Mutations in a minibinder against an ArsR family regulator

The target was an archaeal ArsR family transcriptional regulator.

Target sequence: MEELERLKERLRRKVVVDEDLEFLKRVELLSDFIKLDPESGPIMEHVENRLNQRERILFYLFCVKAGKALDLWDRETACVEEIADKLGLKEKVVHARVSELMKRGLVVNVGAEKAMYKITNYGVLKVAEEVLGKLRR

Starting binder sequence: NSEEEDEKFFEKIYKYFSSEENLEELFRIAKERGDEKMIEILEIIDEKKKSGELKFKSPQDAYQKLDQALTLLELEELYKFLKSVD

Here is the predicted structure of the unmutated complex.
Amino acid sequence: MEELERLKERLRRKVVVDEDLEFLKRVELLSDFIKLDPESGPIMEHVENRLNQRERILFYLFCVKAGKALDLWDRETACVEEIADKLGLKEKVVHARVSELMKRGLVVNVGAEKAMYKITNYGVLKVAEEVLGKLRR
Amino acid sequence: NSEEEDEKFFEKIYKYFSSEENLEELFRIAKERGDEKMIEILEIIDEKKKSGELKFKSPQDAYQKLDQALTLLELEELYKFLKSVD
């Protein structure tokens, strides 16, 4: 390994905030409610009687980010069709709830022609405050 | 409620970061508290505003741009800090 590459790695570890670590600490707090299947995507367990539609969508997108952070897939995003299918919701309902989440700054569209949604950093913070509280009662 | 908390946070971001006077007030508070991490975060925001990277049209827009510009840890620290200011 070149001297320069070793120096770069040391500096990167000292001066770069490890965003995955802080995010993954939150994933750990919610781990009893999450399964991540590399083939079929996130599965949320034991949440359907405790979370409303908006919270389920937000938590689903949190789980998509979790799989990316754990190197299970290469995306942080999901389209309306995926969310609707996985949560058993009509696409029209998902569109409406995602719009509400975007107004609260919890979700953002990063797709160009086709909308592709991901959780924001503020969304990650609010999952820890709101969703975790409801799931742990 | 949570929607009211979101709106308050967005309004504080807009208030404090749209004006040089208000940003200086945040620097003053952070310095009085010895909060060196917050001073660094405020410097990042100040530099991005001066370079033209951050221009705010509304409270919602201000939050969205800061969310994109800051790491999760930095945003969390700012959130806690702004809750403590008043």

All structures and outcomes here were computed, and none was tested by experiment.

With leucine 72 to serine and tyrosine 79 to tryptophan applied to the starting binder, the initial running best, predicted binding was greatly reduced. In the binder's fifth helix, Leu72 had nestled among the target's Glu22, Phe23, Asn121, Val124 and Leu125, while Tyr79 lay against target Tyr122. The mutant could not be placed reliably. A small polar serine seems ill suited to that largely hydrophobic patch, but either mutation could have been responsible.

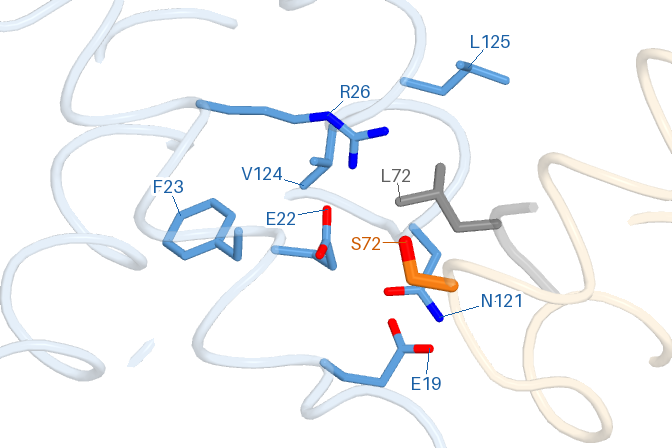
Leucine 72 to serine near target Phe23, Val124 and Leu125, with the old side chain gray, the new one orange and target residues blue. Dashes in these pictures mark polar contacts in a single prediction; the description keeps to bonds found in a majority of the models.

Relative to the running best, the aspartate 67 to glycine mutant was predicted to bind worse. From the binder's fourth helix, Asp67 had hydrogen-bonded to the backbone of target Asn121 and Tyr122. Glycine only grazed Asn121, and binder Leu70 lost its backbone bond to that residue. A carboxylate is a good partner for backbone NH groups, and new contacts elsewhere apparently could not replace it.

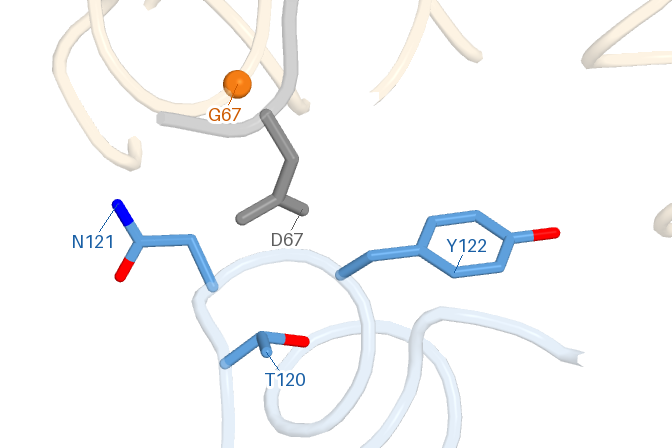
Aspartate 67 to glycine beside target Thr120, Asn121 and Tyr122.

The serine 2 to valine mutant was predicted to bind about as tightly as the running best. At the start of the binder's first helix, a hydrogen bond to target Glu130 gave way to packing against target Arg104, apparently an even trade. Serine was retained.

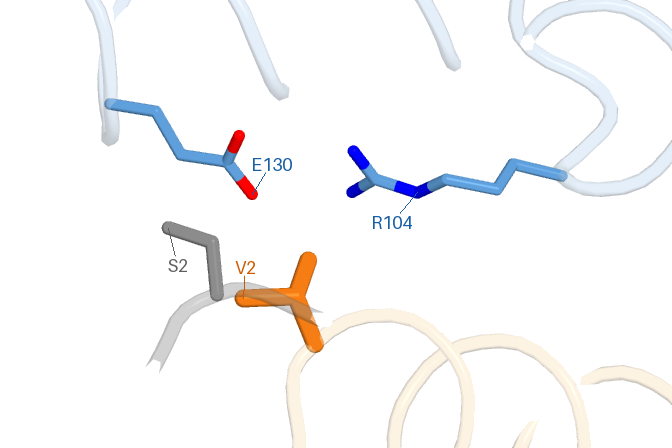
Serine 2 to valine with target Arg104 and Glu130.

Aspartate 67 to leucine and leucine 72 to methionine, placed together in the running best, shifted predicted binding unfavorably. Methionine kept the packing partners of Leu72 and added a backbone bond to target Glu19. Leu67 rested on target Tyr122 but could not reproduce the aspartate's hydrogen bonds, and binder Gln60, Tyr63 and Leu70 also lost bonds. The contacts pointed toward position 67, although the pairing left this uncertain.

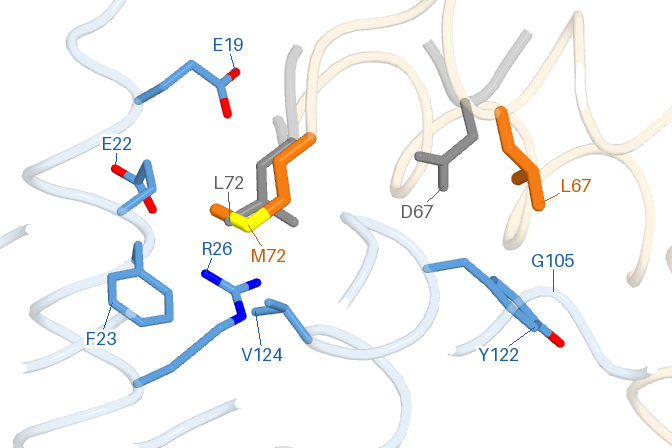
Leucine 72 to methionine and aspartate 67 to leucine, with target Glu22, Phe23, Tyr122 and Val124.

According to the model, serine 2 to proline likely enhanced binding, and this mutant became the running best. Proline gave up the bond to target Glu130 and only brushed that residue and Arg104. Elsewhere, binder Asp6 packed against Arg104 and binder Tyr79 bonded to target Lys126, while binder Gln60 lost its bond to the target's Lys103 backbone. Proline often suits the start of a helix, but its own contacts did not explain the gain.

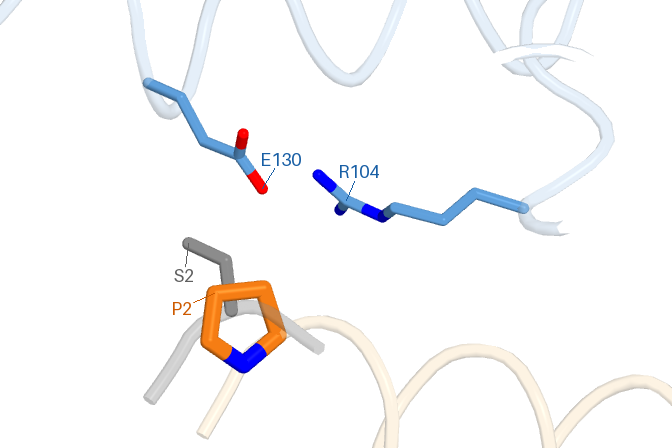
Serine 2 to proline with target Arg104 and Glu130.

Phenylalanine 10 to glutamine with glutamine 60 to leucine raised predicted binding over the running best, and both were carried forward. In the binder's first helix, Phe10 had packed against target Arg104 and Tyr122, whereas glutamine hydrogen-bonded to the backbone of Lys103 and Arg104. In the fourth helix, Leu60 traded a bond to the target's Met102 backbone for packing against Lys103. Binder Glu3 also gained a salt bridge to target Arg54. An amide suits exposed carbonyls at a helix end, and leucine suits a lysine's hydrocarbon stem, but neither mutation could be credited alone.

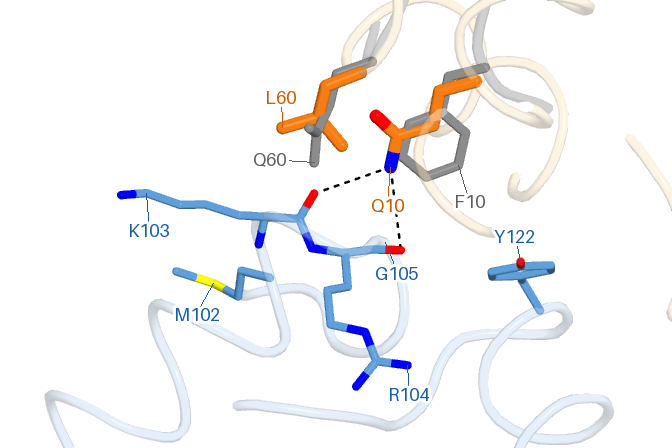
Phenylalanine 10 to glutamine and glutamine 60 to leucine, with target Met102, Lys103, Arg104 and Tyr122.

With tyrosine 63 to leucine applied, predicted binding was enhanced, giving a new running best. In the binder's fourth helix, Tyr63 had hydrogen-bonded to target Thr120 and the Gly105 backbone, and packed against Gly105 and Tyr122. Leucine kept only the Tyr122 contact, while binder Leu75 regained packing against target Leu125 that the previous step had lost. The smaller side chain may have let the surfaces settle together better, suggesting that the tyrosine's bonds were dispensable.

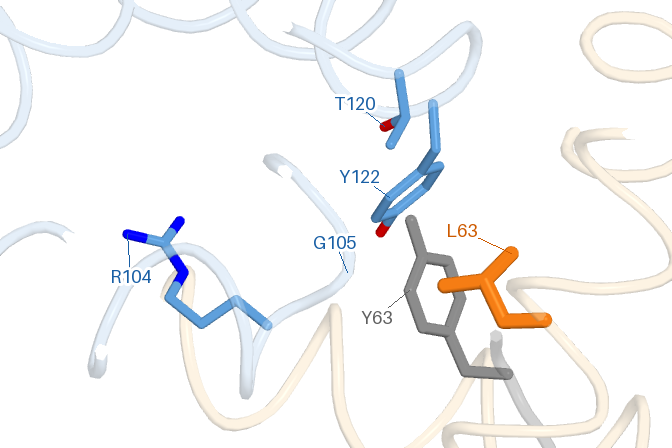
Tyrosine 63 to leucine with target Gly105, Thr120 and Tyr122.

Relative to the running best, the aspartate 67 to histidine mutant was expected to bind far worse. Histidine still touched target Thr120 but lost the packing against Asn121 and the bonds to the Asn121 and Tyr122 backbone. Its bulkier, largely uncharged ring seemed unable to take the carboxylate's place.

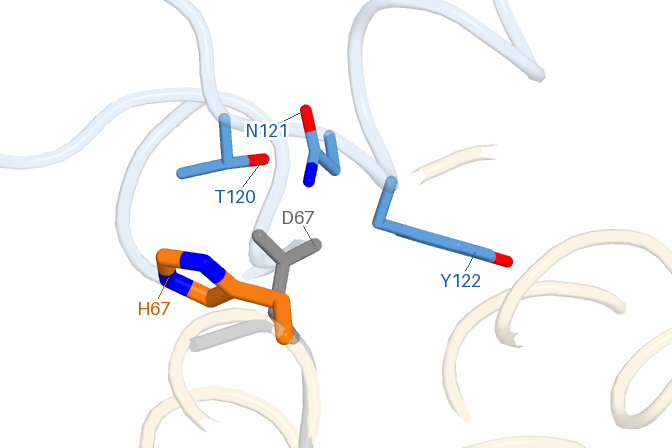
Aspartate 67 to histidine beside target Thr120, Asn121 and Tyr122.

The complex with the aspartate 67 to serine mutant was predicted to be weaker than that of the running best. The binder's backbone bonded to target Asn121 at positions 67 and 70, but the aspartate's hold on the target backbone was gone. A short, neutral hydroxyl was apparently not enough.

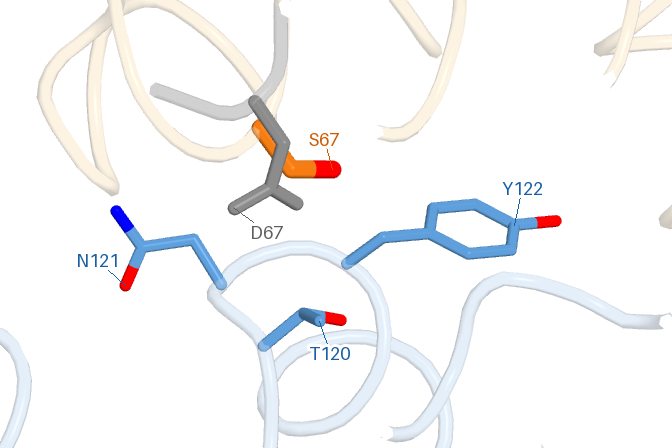
Aspartate 67 to serine beside target Thr120, Asn121 and Tyr122.

Leucine 70 to tyrosine, when placed in the running best, left predicted binding about where it was and was not kept. In the loop between the binder's fourth and fifth helices, both side chains merely skimmed target Arg13 and Asn121, so the ring found little to engage.

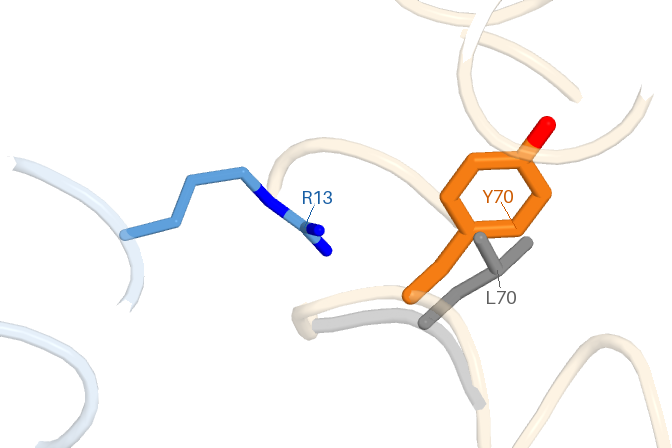
Leucine 70 to tyrosine near target Arg13.

By the model's account, isoleucine 44 to leucine likely had little effect on binding. In the binder's third helix, Ile44 had packed against target Arg13, which leucine scarcely reached. That contact seemed to contribute little, and isoleucine stayed.

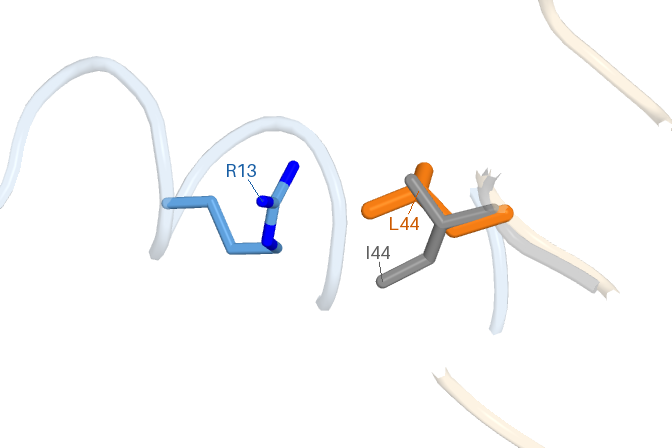
Isoleucine 44 to leucine near target Arg13, with the old binder superimposed on the new pose.

Aspartate 67 to alanine on the binder brought predicted binding below the running best. Alanine bonded to target Asn121 through its own backbone, but its methyl group could accept no hydrogen bonds. As with glycine and serine, a side chain small enough to fit apparently still lacked the necessary chemistry.

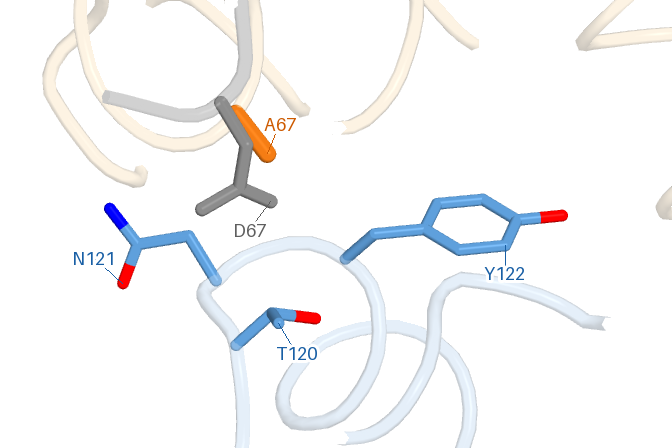
Aspartate 67 to alanine beside target Thr120, Asn121 and Tyr122.

With leucine 75 to tyrosine applied, modelled binding was reduced. From the binder's fifth helix, both residues packed against target Asn121, Tyr122 and Leu125. Binder residues 63, 67 and 70 gained contacts, but Pro2 lost its packing against target Glu130 and Leu72 its backbone bond to target Glu19. The larger ring may have nudged the binder into a less favorable position.

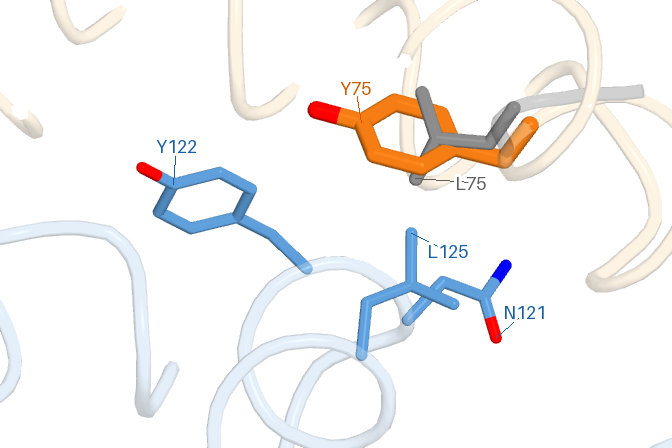
Leucine 75 to tyrosine with target Asn121, Tyr122 and Leu125.

Relative to the running best, the mutant combining glutamate 43 to glutamine with leucine 70 to isoleucine was predicted to bind about the same, and neither mutation was kept. Gln43, in the binder's third helix, lost the glutamate's salt bridge to target Arg6, while Ile70 made only glancing contact with target Asn121. The salt bridge appeared expendable, at least in this pairing.

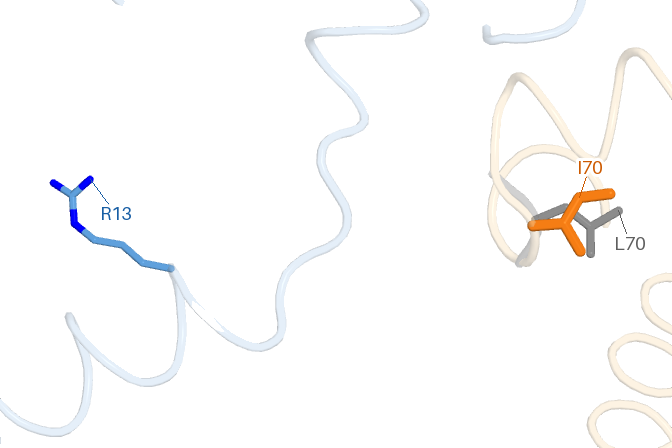
Leucine 70 to isoleucine near target Arg13.

The glutamate 40 to arginine mutant was predicted to bind about as tightly as the running best and was set aside. Glu40, also in the binder's third helix, had sat near the like charge of target Glu9. Arginine formed a salt bridge there, while binder Leu72 lost its backbone bond to target Glu19. Water may have screened these charges enough to make the pairing worth little.

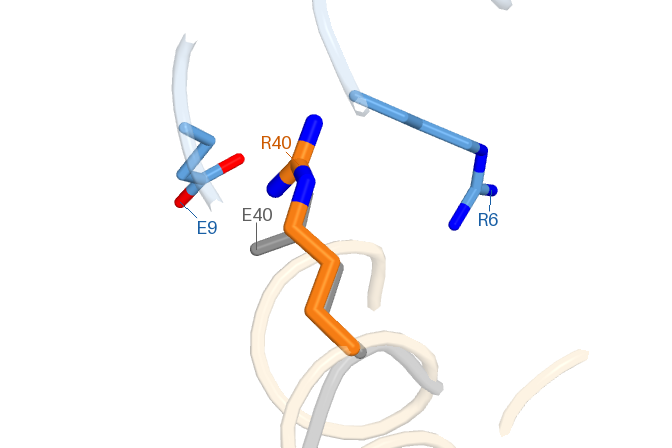
Glutamate 40 to arginine with target Arg6 and Glu9.

Glutamate 43 to tyrosine, placed in the running best, left predicted binding essentially unchanged and was not adopted. Packing against target Arg6 replaced the salt bridge, and binder Glu47 paired with target Arg10. This part of the interface again seemed tolerant of different chemistries.

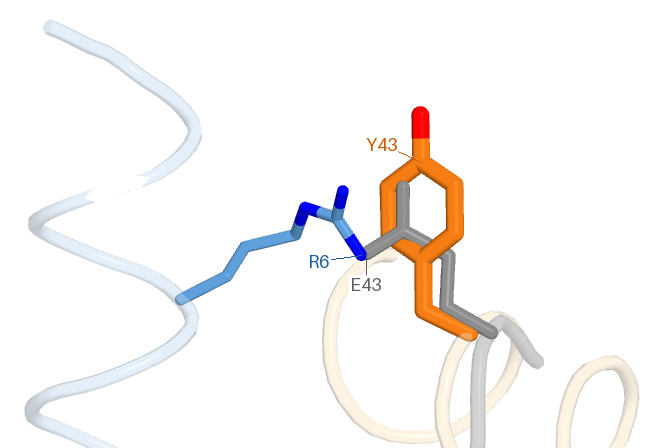
Glutamate 43 to tyrosine beside target Arg6.

According to the model, aspartate 67 to lysine likely diminished binding severely. The aspartate had bonded to the backbone of target Asn121 and Tyr122, whereas the mutant had no dependable placement on the target. A long, positive hydrogen-bond donor was presumably a poor match for a site that favored a compact, negative acceptor.

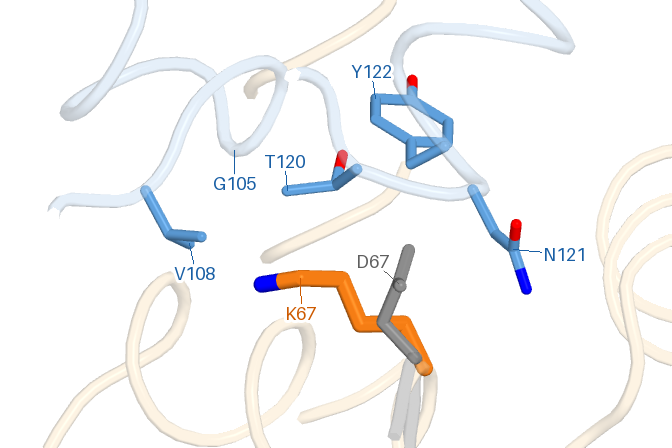
Aspartate 67 to lysine with target Gly105, Thr120, Asn121 and Tyr122.

Proline 2 to asparagine with glutamate 76 to threonine left predicted binding level with the running best, and neither was kept. Asn2 packed against target Glu130, as proline by then did, and added a hydrogen bond. In the binder's fifth helix, Thr76 replaced a salt bridge to target Arg26 with a hydrogen bond and no longer packed against target Leu125. Both mutations may have been neutral, or their effects may have cancelled.

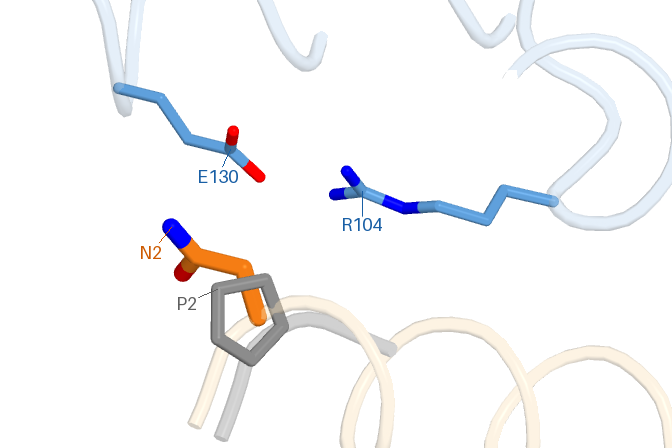
Proline 2 to asparagine with target Arg104 and Glu130.

The best design overall carried serine 2 to proline, phenylalanine 10 to glutamine, glutamine 60 to leucine and tyrosine 63 to leucine. It was predicted to bind far better than the start, with a confidently modelled interface.

Final binder sequence: NPEEEDEKFQEKIYKYFSSEENLEELFRIAKERGDEKMIEILEIIDEKKKSGELKFKSPLDALQKLDQALTLLELEELYKFLKSVD

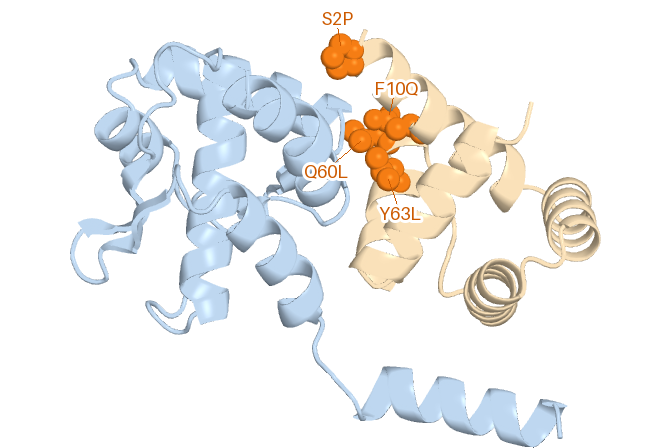
The final complex, with the target pale blue, the binder pale orange and side chains that differ from the start as orange spheres.

The predictions most clearly favored aspartate at binder position 67, bonded to the backbone of target Asn121 and Tyr122. Every replacement tried fared worse, especially histidine and lysine. Around it, they favored leucines: at 63 against target Tyr122, at 75 against Tyr122 and Leu125, and at 72 against Phe23, Val124 and Leu125. Tyrosine was less suitable at 63 and 75, and serine at 72 combined with tryptophan at 79 was a pairing to avoid.

Near target Lys103 and Arg104, the predictions favored binder Gln10 and Leu60 together, offering an amide to the backbone and a nonpolar surface to the lysine. Proline was preferred to serine or valine at binder position 2. Binder Glu3, Glu5 and Asp6 complemented target Arg54, Arg104 and Lys126, although they were never varied. Binder positions 40, 43, 44 and 70 tolerated the changes tried without predicted gain, so the central backbone bonds and well-fitted packing appeared to matter more than extra salt bridges at the edge.